# Shaping a minibinder against molybdopterin-guanine dinucleotide biosynthesis protein B

Our target was the bacterial molybdopterin-guanine dinucleotide biosynthesis protein B.

Target sequence: MVSTSSSNESNSAPPIICISGFSGSGKTTLIVGLISHLTREGFRVGTIKHDVHGFNIDQPGKDSYRHKEAGASAAIITSPTRFAMVADTDEDRSPESYLPLMSGLDIVVAEGFKRAKLPKIEVFRPETGKGRACENDPYLIAMASNASLDTDVPRFPLDATRQIADFIIDRLKLQKKD

Starting binder: MSIEDLAPVFVIQEDGRIILEVNKADLDPSSPNYKDAMRFIRNGKRFILELIEKNPKIIAEFSLEELQ

A model of the two together, with the target as the first chain:
Amino acid sequence: MVSTSSSNESNSAPPIICISGFSGSGKTTLIVGLISHLTREGFRVGTIKHDVHGFNIDQPGKDSYRHKEAGASAAIITSPTRFAMVADTDEDRSPESYLPLMSGLDIVVAEGFKRAKLPKIEVFRPETGKGRACENDPYLIAMASNASLDTDVPRFPLDATRQIADFIIDRLKLQKKD
Amino acid sequence: MSIEDLAPVFVIQEDGRIILEVNKADLDPSSPNYKDAMRFIRNGKRFILELIEKNPKIIAEFSLEELQ
């Protein structure tokens, strides 16, 4: 019998919120502020990033890097400030499928993923000239922007980090820590 | 201050490469984030071992200290 009670079995997926928008919109600045506020409120936070141009934490050929060879690999990579585990997968998976790796955390903040079918907040600056990334998206739940916008969802100024964090807590029904 | 300084990070690259990253300061038992960092690493080790089982050409190398 698999229990359906509130038992805290390991590997349960935490709630997730996407912070989306075009490059230069201020996503990373907002995310840093959100993590800081949520942590201060007692929530344990994880993050997911999507990197479309490739990502290296360290440069190959230094002693801080165990090894990569032709073909598939998994490795531990280290630098003065970071510890990382790297793996090549043989398939592309939806970002939701990785949430169990974040088990034990109270919320995951995802940077990007503007087309995911997940709750999201768009960070928008008209100065980028790229328009709105999530227009007509049924999963959009708020805008972060200093611009005046015609939208059906709440809008917050870009620097309203506490108000945005409180909105996320309420909307995702996050449980406060004592 | 970067995201990686504040929380565990999971990076998904376009070609399916994954990176599980923590701030090295959180691997010190005195860090308030230590338990969460270690849980993230443990879950990552389990995930990588499952990848190797499904695709035997994937090779993982870990030091004995990291297997403790």

Every structure and binding effect here was computed rather than measured.

## Trial 1

We began with Ile18→Val + Lys57→Glu, in the binder's second strand and a loop. The starting design, our baseline, had no reliable placement on the target, so neither old residue had known partners. The variant was predicted to bind more weakly than the baseline. It could not be placed either, leaving no contacts to explain why.

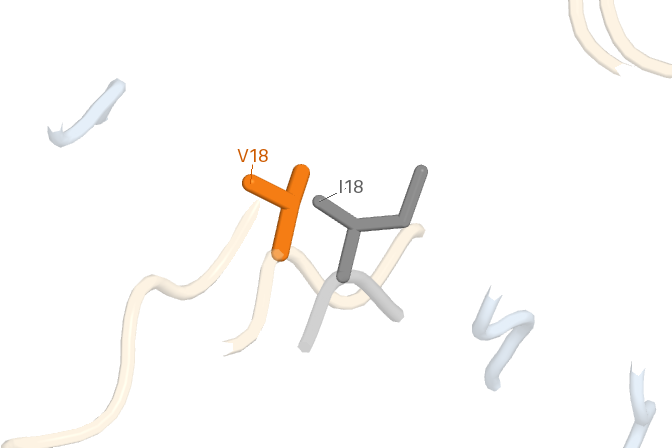
Ile18→Val, with no target residue in range; close-ups show old side chains in gray, new ones in orange and target residues in blue. The close-ups each come from a single predicted structure, whose polar contacts are dashed; the text goes by what most predictions agree on, which may be fewer bonds.

## Trial 2

Next came Gly44→Ala, at a binder helix position with no established contacts. Incorporating it reduced predicted affinity. Alanine usually favors helices, but the binding mode remained uncertain and the loss unexplained.

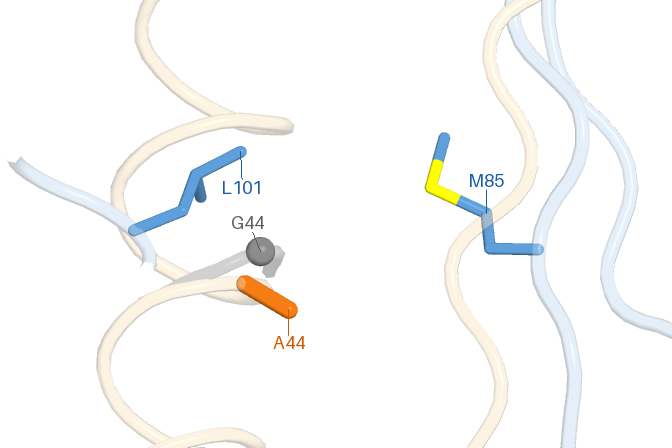
Gly44→Ala, with target Met85 and Leu101.

## Trial 3

Ile18→Val + Glu53→Ala shortened a strand side chain and removed a helix charge, both without known partners. The computed affinity trailed that of the baseline. Again, no dependable complex emerged to interpret.

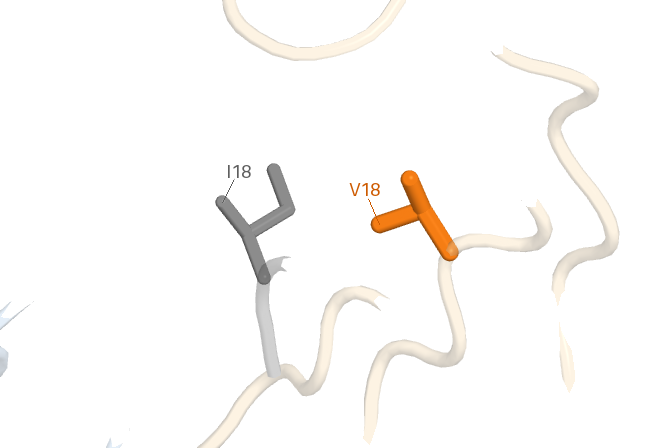
Ile18→Val, with no target residue close enough to draw.

## Trial 4

Ile18→Val + Glu66→Asp trimmed two residues that had no assigned contacts, the second in a loop. Against the baseline, the variant ranked about equally for predicted binding.

This time, though, we could see an interface. Binder Val18 hydrogen-bonded backbone to backbone with target Ala87 and rested against Ala87 and Tyr98, while binder Asp66 found no lasting partner. Those contacts brought no clear gain, and we kept the starting design.

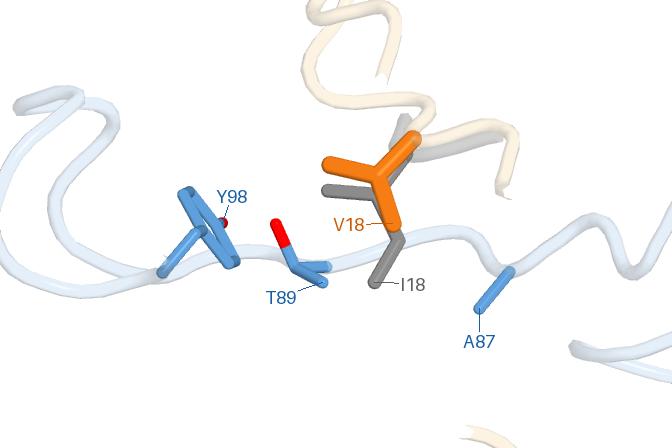
Ile18→Val, with target Ala87, Thr89 and Tyr98.

## Trial 5

Glu4→Asp + Ile18→Val also shortened a residue in the binder's opening loop; neither position had defined contacts in the baseline. The pair was a setback for predicted binding. With the placement unresolved, we could not say why.

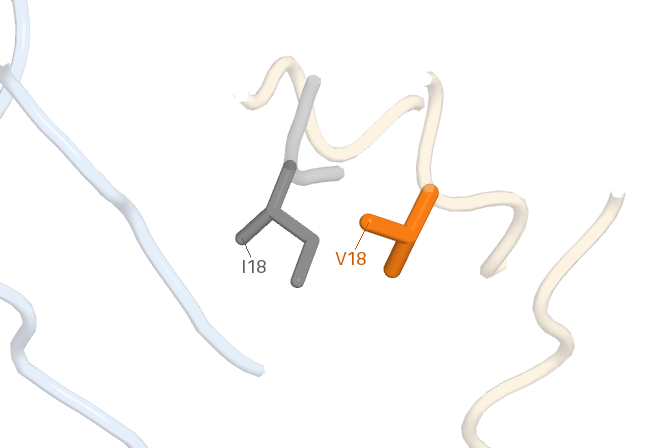
Ile18→Val, with no target residue within drawing distance.

## Trial 6

Pro8→Glu + Phe47→Tyr replaced a rigid loop residue and added a hydroxyl in the helix, at sites whose partners were unknown. This variant was expected to bind more weakly than the baseline. It offered no trustworthy contacts to account for that.

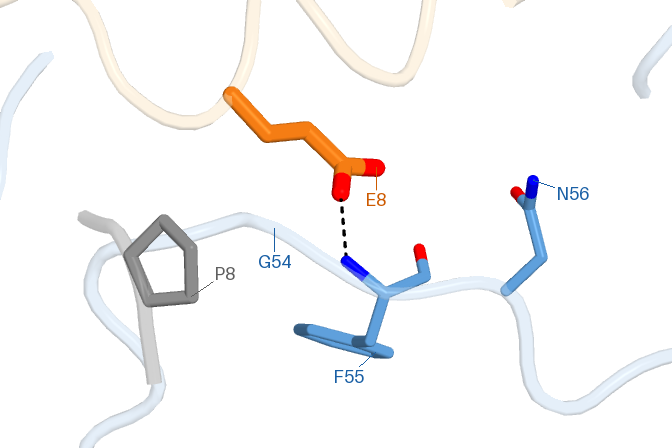
Pro8→Glu, with target Gly54, Phe55 and Asn56.

## Trial 7

Met1→Gly + Gly16→Lys altered two binder loop residues, neither with established contacts. Incorporating them lowered computed affinity. The complex stayed undefined, so the starting design remained our baseline.

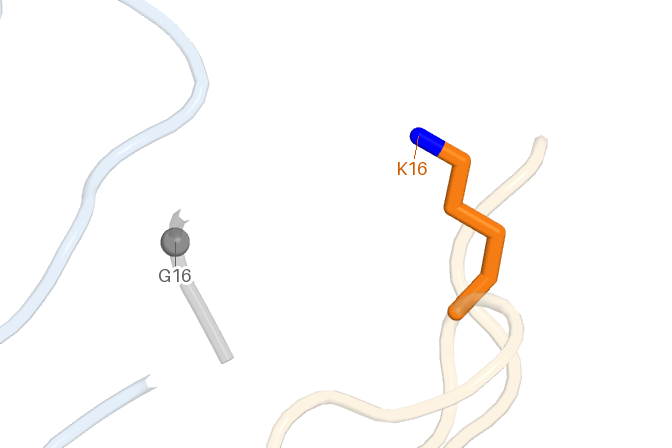
Gly16→Lys, with no target residue near enough to show.

## Trial 8

Phe10→Ser exchanged an aromatic ring in the binder's first strand, with no known partner, for a small polar group. The predicted affinity far exceeded that of the baseline.

The binder now sat in a defined position, with Ser10 hydrogen-bonded to Thr47 on a target strand. Since this change came alone, it earned the credit. The rigid, greasy ring may have hindered the strands' approach, whereas a polar residue suited the spot. This became the baseline.

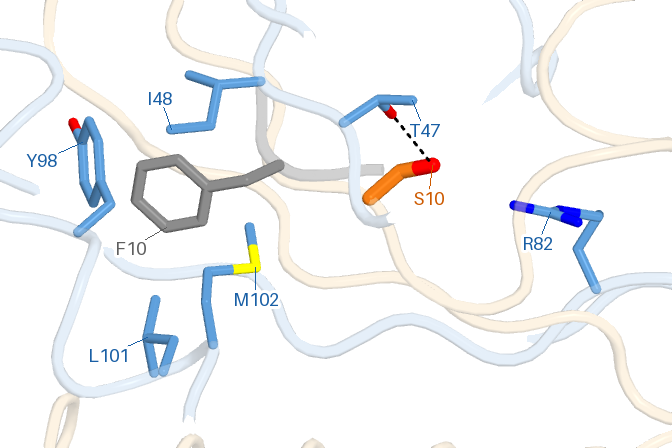
Phe10→Ser, with target Thr47, Ile48, Arg82, Tyr98, Leu101 and Met102.

## Trial 9

Now consider Phe40→Glu. From the binder's helix, Phe40 lay against target Leu101 and Met102. Compared with the baseline, the variant ranked far lower for predicted binding.

The model could no longer place the binder with confidence. Glutamate probably failed because it removed nonpolar contact and brought a charge, which needs water or a polar partner, to a hydrophobic patch.

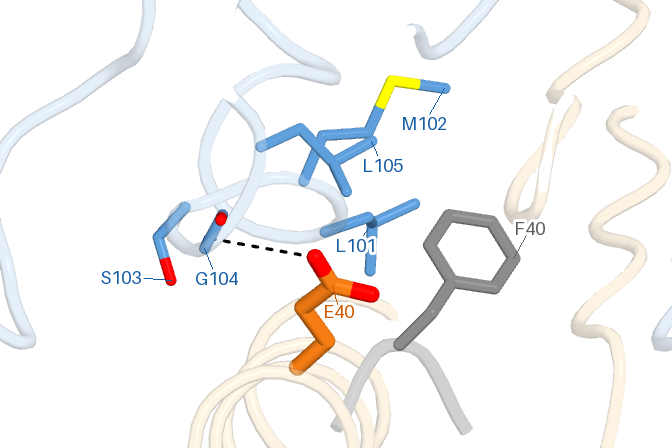
Phe40→Glu, with target Leu101, Met102, Ser103, Gly104 and Leu105.

## Trial 10

Then came Ile12→Ala + Ile48→Lys. In the binder's first strand, Ile12 only grazed target Lys49 and Asp51; in its helix, Ile48 leaned on target Met85 and Ala87. The pair was a large setback for computed binding.

The defined complex disappeared. Lysine against those nonpolar target residues was the likelier culprit, although alanine could also have weakened the strand. We kept the baseline.

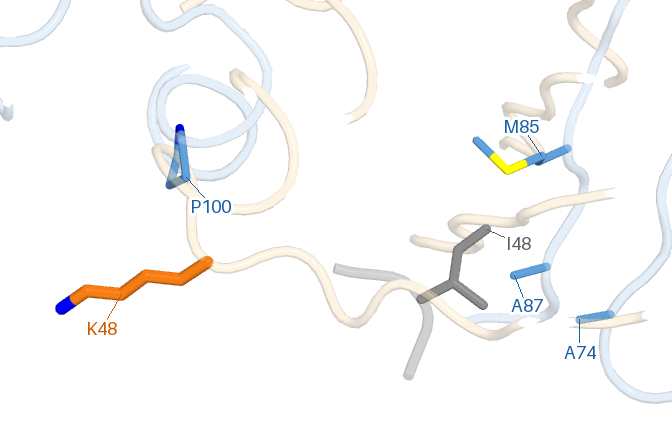
Ile48→Lys overlaid on the baseline complex, with target Ala74, Met85, Ala87 and Pro100.

## Trial 11

Ser10→Arg + Gln13→Met changed the first strand twice. Binder Ser10 hydrogen-bonded to target Thr47. Binder Gln13 paired its backbone with target Lys49 and Asp51, hydrogen-bonded to His50, Asp92, Tyr98 and the Arg93 backbone, and lay against His50, Arg93 and Tyr98. The variant was predicted to bind more strongly than the baseline.

Binder Met13 kept the backbone pairing and nestled among target Ile48, His50, Pro95, Tyr98 and Phe113. Binder Arg10 merely brushed target Thr47 and Arg82. Filling that largely hydrophobic pocket plausibly outweighed the lost hydrogen bonds, though neither change was tested alone. Evidently position 10 needed neither smallness nor serine's hydrogen bond. We carried both changes forward.

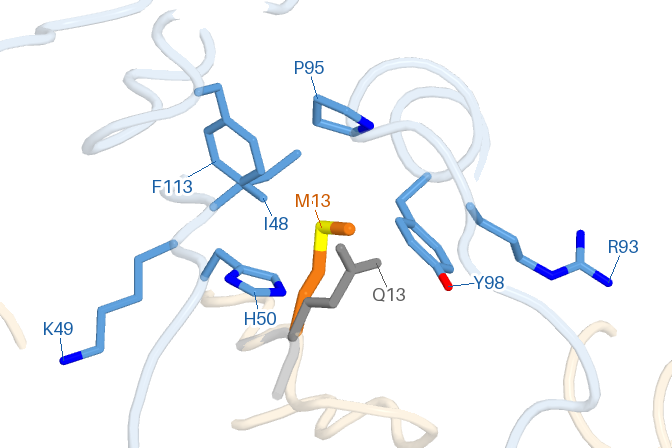
Gln13→Met, with target Ile48, Lys49, His50, Arg93, Pro95, Tyr98 and Phe113.

## Trial 12

Glu14→Arg + Arg17→Phe involved both binder strands. Glu14 touched target His53 and hydrogen-bonded to its backbone; Arg17 rested on target Val86, near the like-charged Lys68. Incorporating the pair reduced predicted affinity.

Binder Arg14 contacted target Asp51 and His53 without that hydrogen bond, and binder Phe17 stayed on target Val86. Nearby, binder Ile18 lost its side-chain contact with target Ala87. Perhaps these losses cost more than relieving the repulsion gained. The baseline stood.

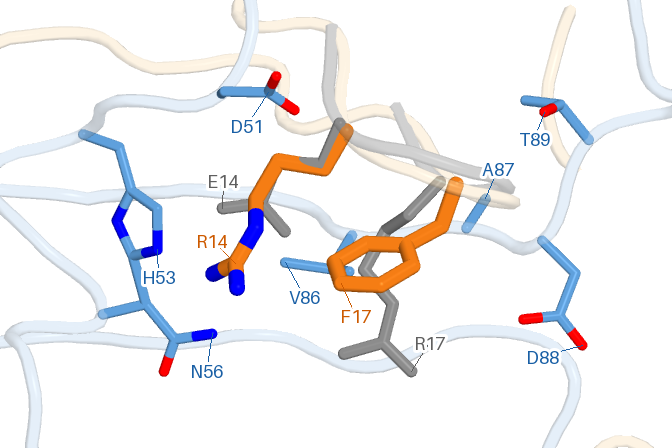
Glu14→Arg + Arg17→Phe, with target residues including Asp51, His53 and Val86.

## Trial 13

Next was Leu6→Met + Ile18→Val. In the binder's opening loop, Leu6 touched target Val32, Ile35 and Ser36. Binder Ile18 paired its backbone with target Ala87 and lay against Ala87, Thr89 and Tyr98. The computed affinity exceeded that of the baseline.

Binder Val18 kept the pairing and the contacts with target Thr89 and Tyr98. The loop rearranged: binder Met6 and Ile3 met target Arg82, while binder Met1 and Asp5 reached target Val32. A better-seated loop or an easier fit for valine could explain the gain, but we could not separate them. Both changes entered the baseline.

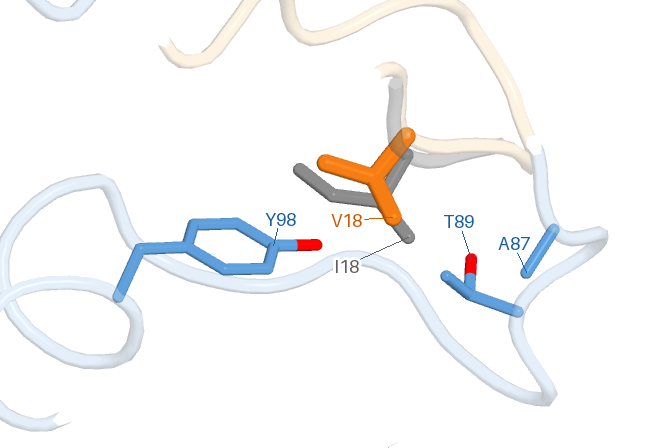
Ile18→Val, with target Ala87, Thr89 and Tyr98.

## Trial 14

That brought us to Val18→Ala + Phe40→Tyr. Binder Val18 paired with target Ala87 and touched Thr89 and Tyr98, while binder Phe40 covered target Leu101 and Met102. Against the baseline, the variant ranked far lower for predicted binding.

Binder Ala18 lost only target Thr89, binder Tyr40 kept the same partners, and the opening loop shifted. The contacts hardly explained so large a drop. Alanine favors strands less than valine or isoleucine does, and tyrosine's hydroxyl may have suited the hydrophobic patch poorly; either could have contributed.

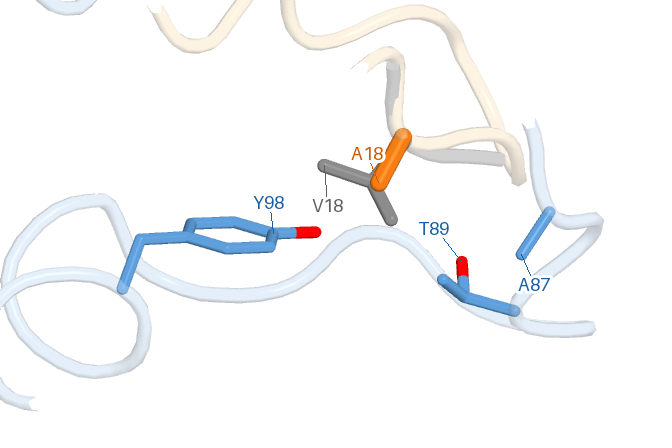
Val18→Ala, with target Ala87, Thr89 and Tyr98.

## Trial 15

In Glu21→Arg + Phe62→Val, the binder's second-strand Glu21 had formed a salt bridge with target Arg82 and lain against Arg82 and Ala84. Its loop residue Phe62 had covered target Ala75 and Ile76. The pair was a major setback for modelled binding.

Binder Arg21 found a new salt bridge with target Asp58, but now faced Arg82 with a like charge. Binder Val62 left its nonpolar partners and touched target His67 instead. Repulsion and lost hydrophobic cover probably hurt, in unknown shares.

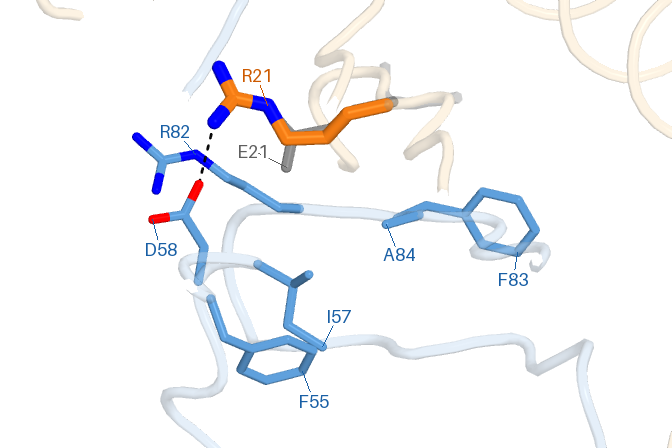
Glu21→Arg, with target Phe55, Ile57, Asp58, Arg82, Phe83 and Ala84.

## Trial 16

Val22→Leu + Leu27→Ile altered binder residues in the second strand and the following loop. Both touched target Phe83, and Val22 also bonded to its backbone. The variant was expected to bind far more weakly than the baseline.

No reliable complex remained. Both replacements were hydrophobic, so shape seemed the likely issue: extra length at 22 or shifted branching at 27 may have spoiled the fit around that target ring.

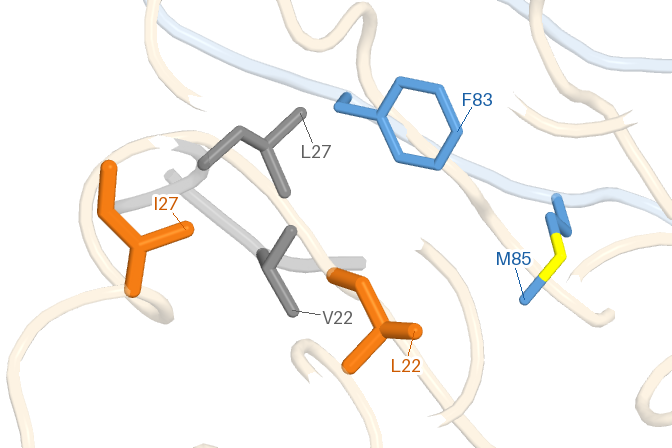
Val22→Leu + Leu27→Ile overlaid on the baseline complex, with target Phe83 and Met85.

## Trial 17

We turned to Ile3→His + Leu20→Phe. Binder Ile3, in the opening loop, touched target Arg82. Binder Leu20, in the second strand, paired its backbone with target Met85 and sat against Met85 and Leu101. Incorporating the pair sharply reduced predicted affinity.

The binder's placement became uncertain. Phenylalanine may have crowded a space that suited leucine, though we could not exclude an effect of the histidine. The baseline stayed.

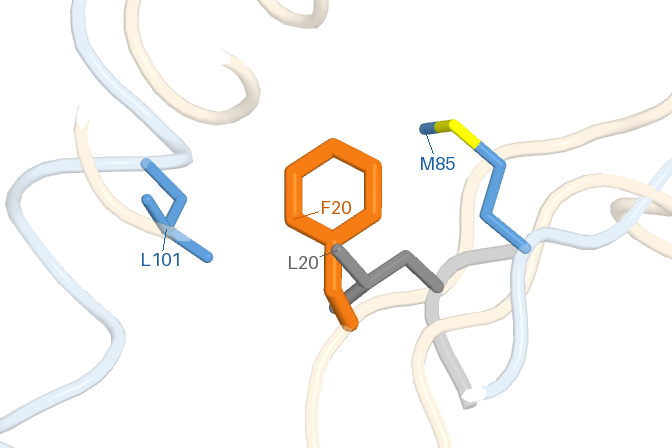
Leu20→Phe overlaid on the baseline complex, with target Met85 and Leu101.

## The resulting design

The best design came from trial 13 and differed from the start by Leu6→Met + Phe10→Arg + Gln13→Met + Ile18→Val. It was predicted to bind far better than the start, through a confidently modelled interface.

Final binder: MSIEDMAPVRVIMEDGRVILEVNKADLDPSSPNYKDAMRFIRNGKRFILELIEKNPKIIAEFSLEELQ

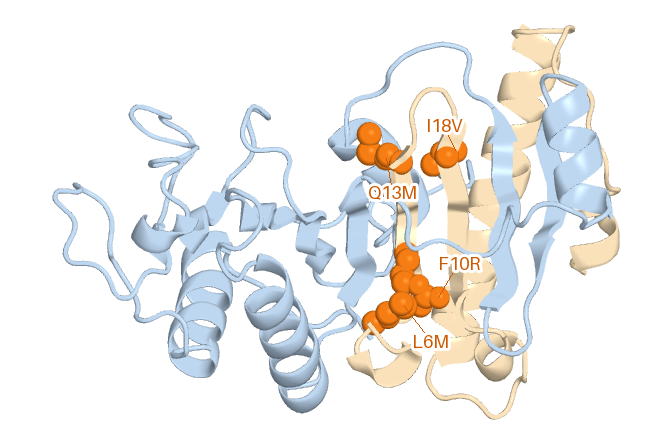
The final complex, with the target pale blue, the binder pale orange and side chains differing from the start as orange spheres.

## What the predictions favor

So what did this target want? The predictions favored two binder strands pairing with its backbone. Binder residues 9, 11 and 13 ran along target Thr47, Lys49 and Asp51, while binder residues 16, 18, 20 and 22 followed target Thr89, Ala87, Met85 and Phe83.

Around that framework, they favored well-fitted hydrophobic side chains: binder Met13 in the pocket by target Tyr98 and Phe113, Val18 beside target Thr89, Leu20 and Ile48 on target Met85, and Phe40 over target Leu101 and Met102. Binder Val22 and Leu27 held target Phe83, and binder Phe62 covered target Ala75 and Ile76. Among polar residues, they favored serine or arginine at binder position 10, and glutamate at 21 facing target Arg82.

They argued against phenylalanine at binder position 10 and glutamate at 40, each supported by a single-change comparison. More tentatively, since these changes came in pairs, they argued against lysine at 48, arginine at 21, shrinking 18 to alanine or 62 to valine, tyrosine at 40, and enlarging or reshaping the side chains at 20, 22 and 27.